# Designing a minibinder for the response regulator PleD

The target is the response regulator PleD from Chloroflexota, possibly a single domain of it.

Target sequence: MTPISDWRVLVIEDEADSMEVVKELFEHHQVSCWAVGTAEEALAMIAEVQPNLFVVDLALPGMDGWGFLKTIKDDPNTAHIPAVAVTAYHSANVARQAIDAGFRAYFPKPLDTMSFVRELSRMLG

Starting binder: SSLKNKEIKLELEELIEKLRDNEPLSVWYSALKHFLNEADPEDEEQFEKVLRDILEIAKSGEGKYGPEIDEIIEFLEEALA

The two are predicted to dock like this:
């Protein structure tokens, strides 16, 4: 089990209000968190941040969240790091796609602040 | 009726909880739990749509992930029959 104090979360979210919600949520739980607006920025930060969890918005400008997941899964240095999907587009089809793509968990927006960190903790444990 | 729907929701919650602590099924747990949490037993049309959405998701895993997913499918097929 990874204690919350050891989490290093890299958040990829281009929508400002959504990014702030996630940052405040992790700050409230005293989780180390870095947030960027594009997948390209996230990829450039991996070596410095050394994340052990990605929180990925599926709908991103440029490389989308699906492309980000494929990129990290194809690189043996990052393939082991779990990624969770976050999306405003919640449908059965999107959920099936997230499962098939290899996301470890799926959370539609708006995030439930009471349960989100708890579910991540079980996933990382 | 709303009482029947509440009973269906409670039973489905129990089935979905079986997925929670089985790591290969964690993404299934998070996805299915979300759809069920949005289900309103008082809104017949919305509740049925949620059950059908859950069934659609679960059927993509039919026969591939052990009995827990298949049990959810069987329950839903009976409830929607």
């Amino acid at each position: 089990m990874t204690p919350i104090s050891d989490w290093r979360v890299l958040v990829i979210e281009d929508e400002a209000d959504s990014m702030e919600v996630v940052k405040e949520l992790f700050e409230h739980h005293q989780v180390s968190c870095w947030a960027v607006g594009t997948a390209e920025e996230a990829l450039a930060m991996i070596a410095e941040v050394q994340p052990n969890l990605f929180v990925v918005d599926l709908a991103l400008p440029g490389m989308d969240g699906w492309g980000f997941l494929k990129t990290i899964k194809d690189d043996p240095n990052t393939a082991h790091i779990p990624a969770v999907a976050v999306t405003a587009y919640h449908s059965a089809n999107v959920a099936r796609q997230a499962i098939d793509a290899g996301f470890r968990a799926y959370f539609p927006k708006p995030l439930d602040t009471m349960s989100f960190v708890r579910e991540l903790s079980r996933m990382l444990g | 009726s709303s009482l029947k729907n509440k009973e269906i929701k409670l039973e489905l919650e129990e089935l979905i909880e079986k997925l929670r602590d089985n790591e290969p099924l964690s993404v299934w747990y998070s996805a299915l739990k979300h759809f069920l949490n949005e289900a309103d037993p008082e809104d017949e049309e919305q509740f049925e749509k949620v059950l059908r959405d859950i069934l659609e998701i679960a059927k993509s895993g039919e026969g591939k992930y052990g009995p827990e997913i298949d049990e959810i499918i069987e329950f839903l097929e009976e409830a929607l029959a």

All structures and binding effects here are computed, not measured, and may be mistaken.

## Step 1: Arg20 to Lys, Glu23 to Arg, Lys33 to Met, Phe35 to Tyr

The binder's Arg20 and Lys33 form salt bridges with target Glu119, Glu23 pairs with target Arg104, and Phe35 rests on target Ser91 and Ala92. Predicted binding is much weaker, with no reliable pose, so the starting design remains the incumbent. Removing the charge at 33 and reversing it at 23 may both hurt.

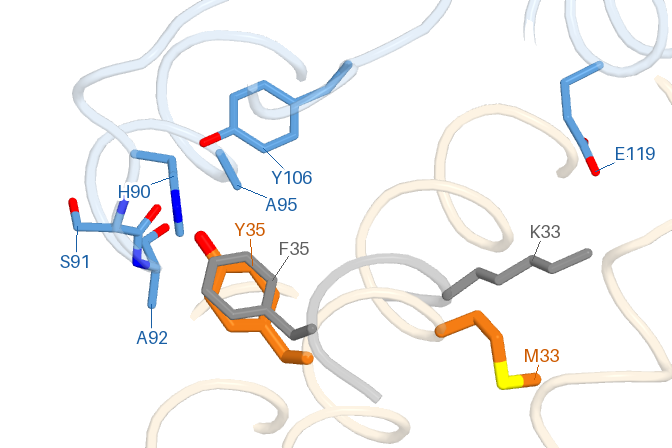
Phe35 to Tyr and Lys33 to Met near target Ser91, Ala92 and Glu119, with old side chains gray, new ones orange and target residues blue. The close-ups each come from a single predicted structure, whose polar contacts are dashed; a bond that most other predictions lack is treated as absent in the text.

## Step 2: Asp53 to Ser

Asp53, on the binder's third helix, lies against target Ala92. The predicted effect is neutral, and the incumbent stays. Serine only grazes Ala92, and binder Ile57 loses touch with target Ala95, suggesting that neither contact is decisive.

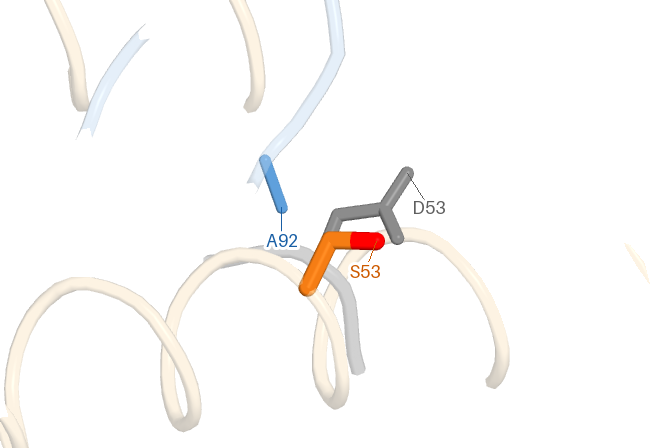
Asp53 to Ser beside target Ala92.

## Step 3: Val27 to Leu, Ala31 to Phe, Lys33 to Tyr, Ser60 to Asp

Val27, on the binder's second helix, nestles among target Ile99, Phe103, Arg104 and Ala105. Ala31 meets target Tyr106, Lys33 pairs with target Glu119, and Ser60 touches target Arg96. The variant badly underperforms in silico and is dropped. No credible complex emerges; perhaps phenylalanine cannot fit where alanine did.

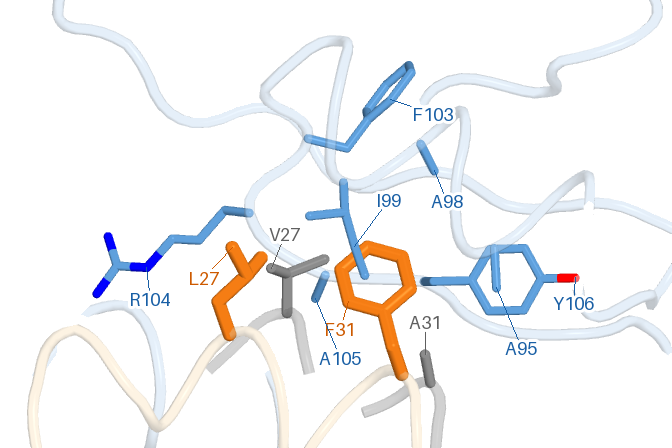
Ala31 to Phe and Val27 to Leu near target Ile99, Phe103 and Tyr106.

## Step 4: Asp21 to Trp

Asp21, in a binder loop, forms a salt bridge with target Arg122. Predicted binding is essentially unchanged, and the replacement is not kept. Tryptophan lies against the same arginine, so packing apparently makes up for the lost charge pair.

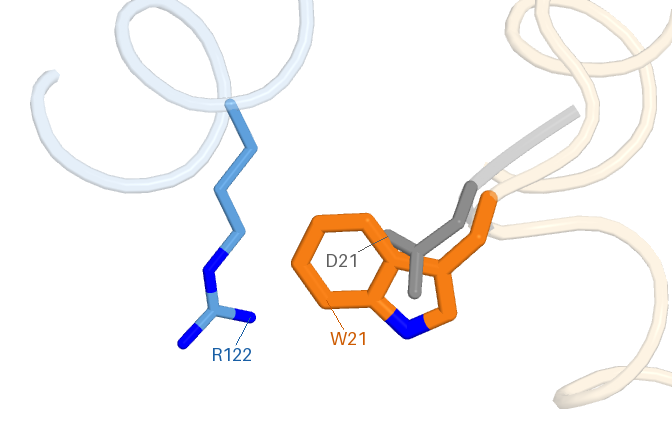
Asp21 to Trp beside target Arg122.

## Step 5: Ala31 to Met, His34 to Ala, Glu56 to Lys, Ser60 to Phe

Binder Ala31 and His34 touch target Tyr106 and Pro108 respectively, while Glu56 and Ser60 meet target Arg96, the glutamate through a salt bridge. A large predicted loss rules this set out, and the pose becomes uncertain. Lysine facing arginine could repel, and methionine could crowd Tyr106.

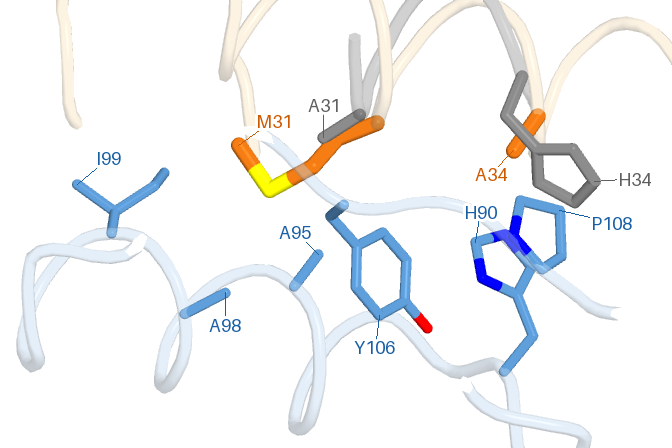
Ala31 to Met and His34 to Ala near target Tyr106 and Pro108.

## Step 6: Val27 to Ile, Lys33 to Tyr, His34 to Tyr, Asp53 to Trp

In the incumbent, Val27 sits by target Ile99 and Phe103, and the other three meet target Glu119, Pro108 and Ala92 respectively. The predicted effect is strongly negative, and nothing is retained. Without a trustworthy pose, I can only suspect the added aromatic bulk or the missing lysine charge.

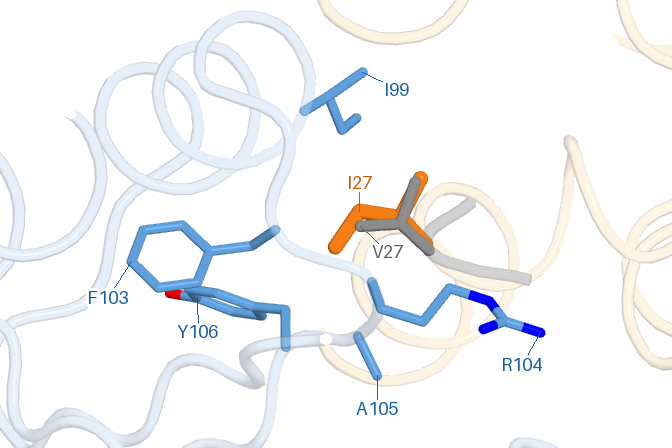
Val27 to Ile near target Ile99, Phe103 and Ala105.

## Step 7: Ile57 to Lys

Binder Ile57 covers Ala92, Ala95 and Arg96 on a target helix. This replacement alone makes predicted binding far weaker and is discarded. The binder no longer docks convincingly, probably because a nonpolar contact gives way to a positive charge next to Arg96.

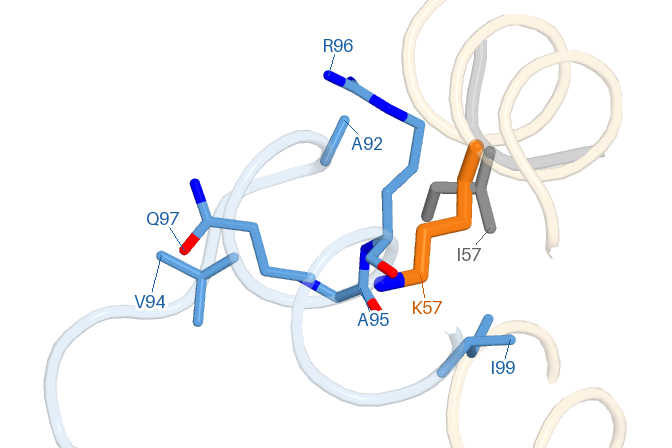
Ile57 to Lys, laid onto the earlier design's pose, near target Ala92, Ala95 and Arg96.

## Step 8: His34 to Asn

His34, on the binder's second helix, leans on target Pro108. The result is a predicted gain, and the variant becomes the incumbent. Asparagine keeps that contact and hydrogen-bonds to the backbone of target Tyr106, while binder Glu38 gains a hydrogen bond to target His90. The smaller amide seems to suit the edge of this strand.

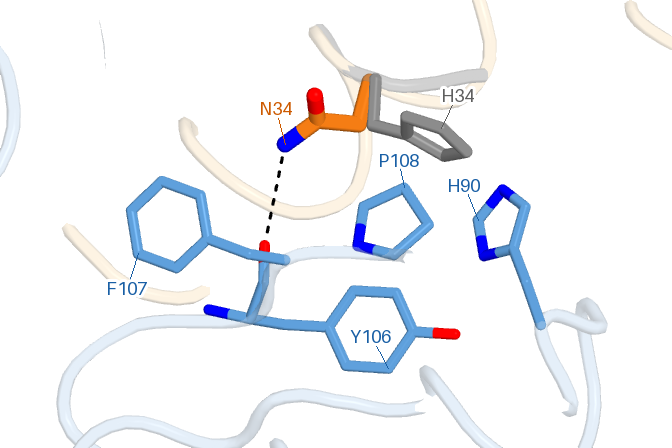
His34 to Asn near target His90, Tyr106 and Pro108.

## Step 9: Glu23 to Asp, Val27 to Pro, Ser30 to Ile, Phe35 to Leu

Binder Glu23 and Val27 engage target Arg104, the valine through a backbone hydrogen bond. Ser30 bonds to the backbone of target Tyr106, and Phe35 now spans target His90, Ser91, Ala92 and Ala95. Predicted binding falls sharply, no dependable pose is found, and the incumbent holds. Proline lacks a backbone NH and isoleucine a hydroxyl, so both hydrogen bonds may be lost.

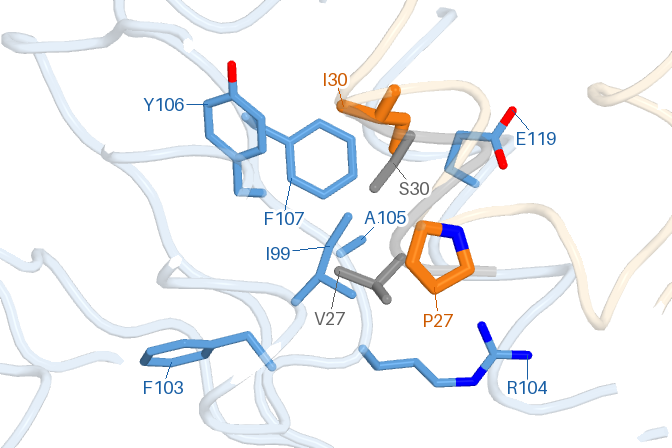
Val27 to Pro and Ser30 to Ile near target Arg104, Ala105 and Tyr106.

## Step 10: Glu14 to Lys, Ser26 to Tyr, Val27 to Ile, Ser30 to Thr

Binder Glu14 has no lasting target contact. Ser26 and Ser30 hydrogen-bond to the backbone of target Arg104 and Tyr106 respectively, and Val27 lies by target Ile99. The variant outperforms the incumbent in silico, and all four replacements carry forward.

Tyr26 gives up serine's bond but reaches target Ala105, Arg122 and Met123 and hydrogen-bonds to target Glu119. Ile27 extends to Tyr106, and Thr30 keeps its hydrogen bond while adding target Phe107. Fuller packing is the likely reason, though no replacement can be credited individually.

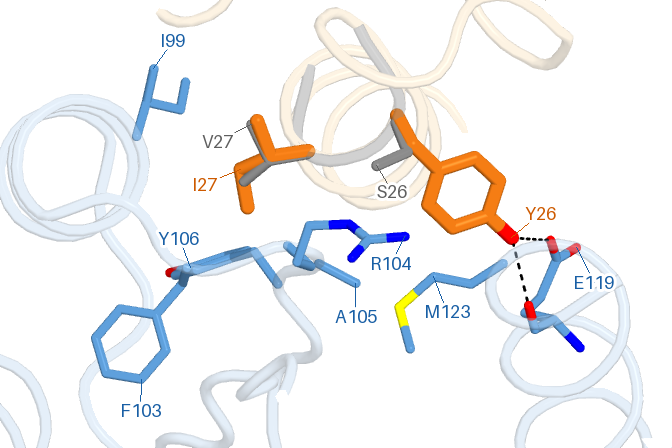
Val27 to Ile and Ser26 to Tyr near target Ile99, Tyr106, Glu119 and Met123.

## Step 11: Ile27 to Val, Thr30 to Leu, Lys33 to Arg, Phe35 to Tyr

Binder Ile27 and Thr30 hold the target's Phe103 to Phe107 stretch, Lys33 pairs with target Glu119, and Phe35 sits by target Ala92. The predicted loss is large, leaving the incumbent in place, and the binder's placement is unresolved. Valine was tolerated earlier, so suspicion falls more on the other three, including the lost hydroxyl at 30.

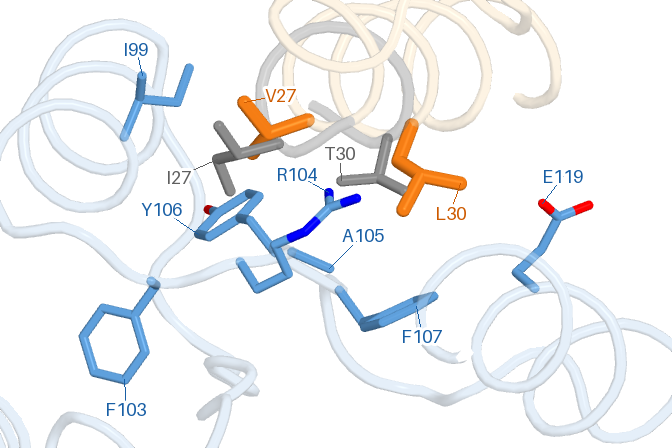
Ile27 to Val and Thr30 to Leu near target Ile99, Tyr106 and Phe107.

## Step 12: Arg20 to Tyr

Arg20, on the binder's first helix, lies against target Arg122, like charge beside like. Predicted binding hardly moves, so arginine stays. Tyrosine keeps the packing and binder Glu17 gains a salt bridge to Arg122; the contacts do not explain why this brings no benefit.

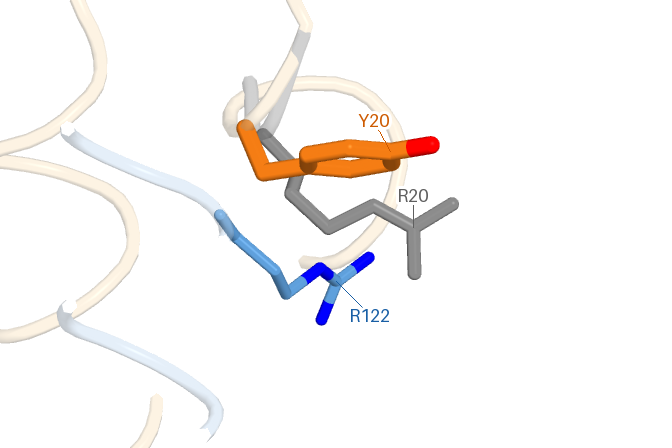
Arg20 to Tyr beside target Arg122.

## Step 13: Ile27 to Glu, Ala31 to Gly, Glu56 to Gln, Ile57 to Met

Binder Ile27 and Ala31 both touch target Tyr106, with Ile27 also against target Ile99 and Phe103; Glu56 and Ile57 meet target Arg96. The variant falls far behind in silico, lacks a convincing pose and is set aside. Burying a carboxylate at 27 is plausibly costly, and glycine may loosen the helix.

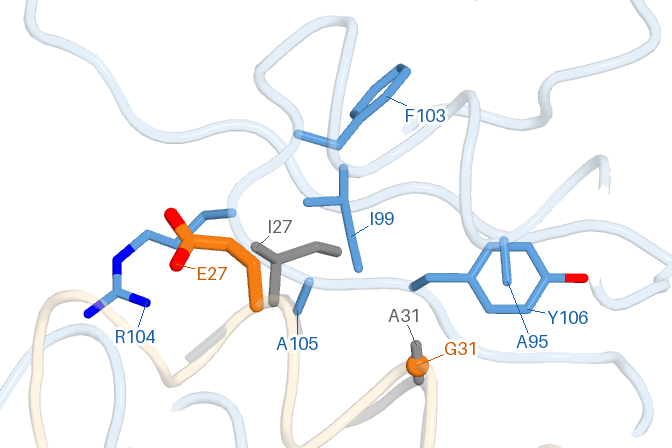
Ile27 to Glu and Ala31 to Gly near target Ile99, Phe103 and Tyr106.

## Step 14: Ile27 to Glu, Ala31 to Ile, Glu56 to Trp, Ile57 to Gln

The same binder positions change, two by target Tyr106 and two by target Arg96. The predicted effect is severely negative, and the incumbent stands. No clear binding mode appears. Both this step and the previous one place a charge at 27, remove the Glu56 salt bridge and replace Ile57, so these possible causes cannot be separated.

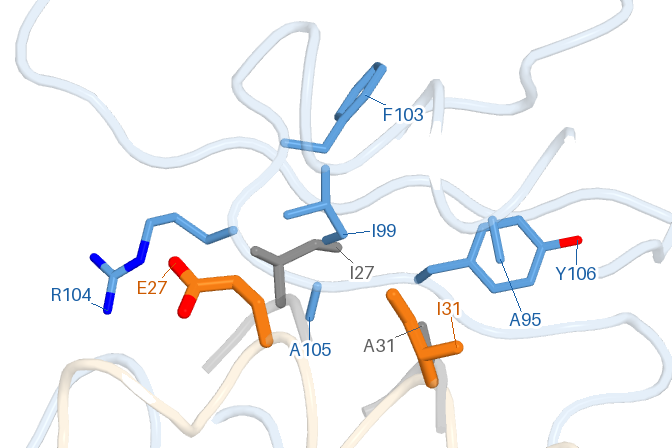
Ile27 to Glu and Ala31 to Ile near target Ala95, Ile99 and Tyr106.

## Step 15: Arg20 to Tyr, Tyr26 to Lys, Trp28 to Tyr, Glu42 to Asp

Binder Arg20 touches target Arg122, Tyr26 lies across target Ala105, Arg122 and Met123, and Trp28 meets target Ile99. Glu42 makes no persistent target contact. Predicted binding is much weaker, and the set is rejected.

Tyr20 and Tyr28 keep their partners, but Lys26 loses the ring's packing and brings positive charge near target Arg104. Ile27 also loses its backbone bond to Arg104, and Thr30 its contact with target Phe107. The lysine is the likeliest cause.

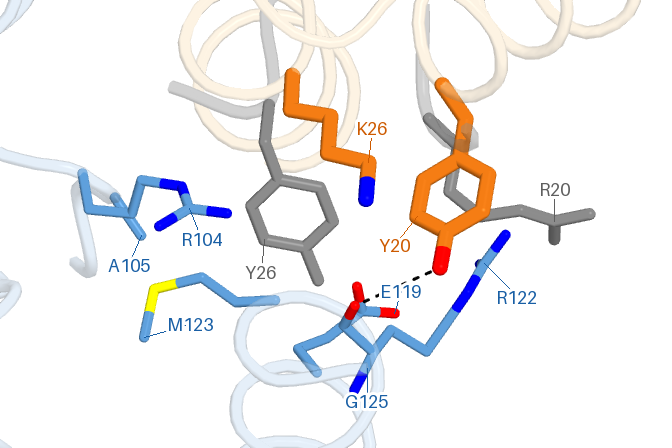
Tyr26 to Lys and Arg20 to Tyr near target Arg104, Arg122 and Met123.

## Step 16: Ala81 to Asn

Ala81, the binder's C-terminal residue, has no steady contact with the target. There is no appreciable predicted change, and alanine is retained. Asparagine makes no lasting contact either, which probably explains the indifference.

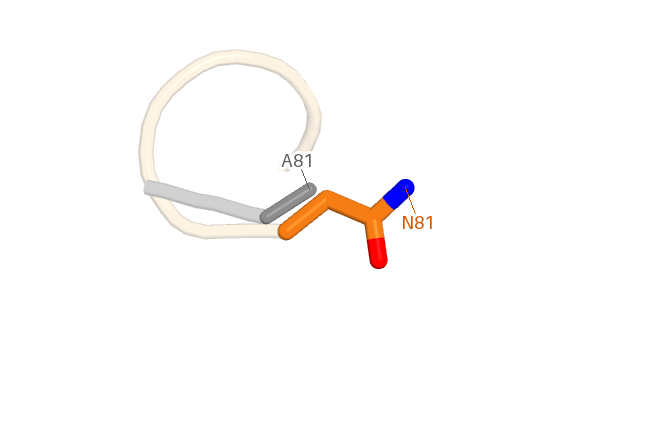
Ala81 to Asn, with no target residue close enough to be drawn.

## Step 17: Arg20 to Tyr, Tyr26 to Phe, Trp28 to Tyr, Ala79 to Val

Binder Arg20 and Tyr26 both touch target Arg122, Tyr26 also bonds to target Glu119, and Trp28 meets target Ile99. Ala79, on the fourth helix, lacks a stable target contact. The predicted effect is positive, and this variant takes over as incumbent.

Phe26 keeps the packing on target Ala105, Arg122 and Met123 without tyrosine's hydrogen bonds. Tyr20 and Tyr28 keep their partners, and Val79 gains none. Binder Glu17 pairs with Arg122 and Ile27 reaches target Ala98, although Asn34 loses its hydrogen bond and Phe35 and Ser60 shed contacts. Step 15 shared both new tyrosines, so the contrast suggests that the ring at 26 matters, though it does not isolate the source of this gain.

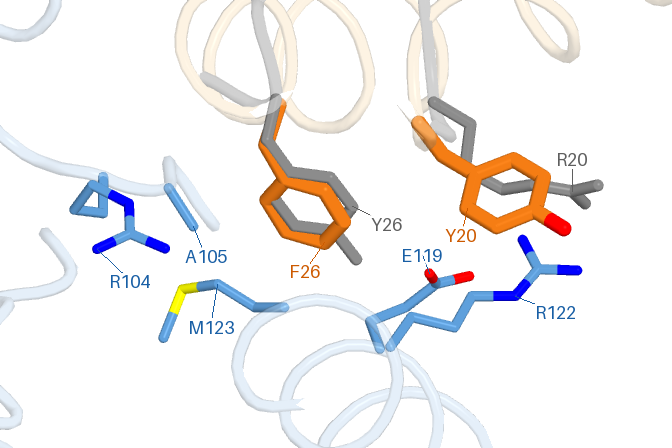
Tyr26 to Phe and Arg20 to Tyr near target Ala105, Arg122 and Met123.

## What this target wants from a binder

The best design combines steps 8, 10 and 17. It far outperforms the start in silico, with a confidently predicted interface.

Final binder: SSLKNKEIKLELEKLIEKLYDNEPLFIYYTALKNFLNEADPEDEEQFEKVLRDILEIAKSGEGKYGPEIDEIIEFLEEVLA

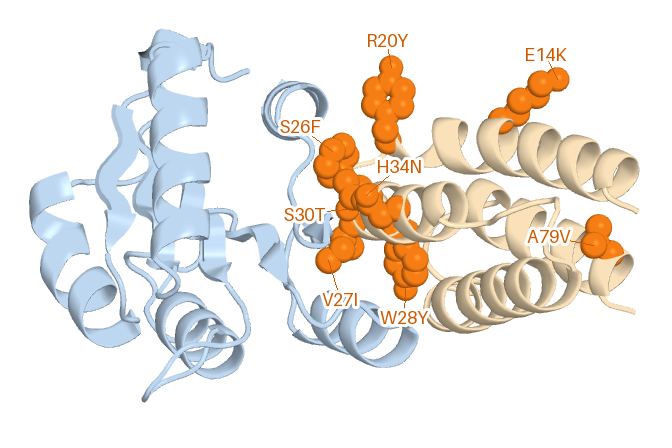
The final complex, with the target pale blue, the binder pale orange and side chains that differ from the start as orange spheres.

The predictions favor a binder helix laid along the target's Phe103 to Pro108 stretch. They favor an aromatic ring at binder position 26 against target Ala105 and Met123, a branched nonpolar residue at 27 beside target Ile99, and a small hydroxyl side chain at 30 for the backbone of target Tyr106. Asparagine is preferred to histidine at 34. Binder Ala31, Phe35 and Ile57 complete the nonpolar surface, with the last two covering target Ala92.

Around this core, the favored design matches charges: binder Glu17, Glu23 and Glu56 face target Arg122, Arg104 and Arg96 respectively, while binder Lys33 and Tyr29 engage target Glu119. Positions 20, 21, 53 and 81 each tolerate the single replacement tried.

The clearest thing to avoid is lysine at 57. The predictions also disfavor lysine at 26, glutamate or proline at 27, larger nonpolar residues at 30 and 31, and removal of the charge pairs at 33 and 56, though these were tested only in combinations.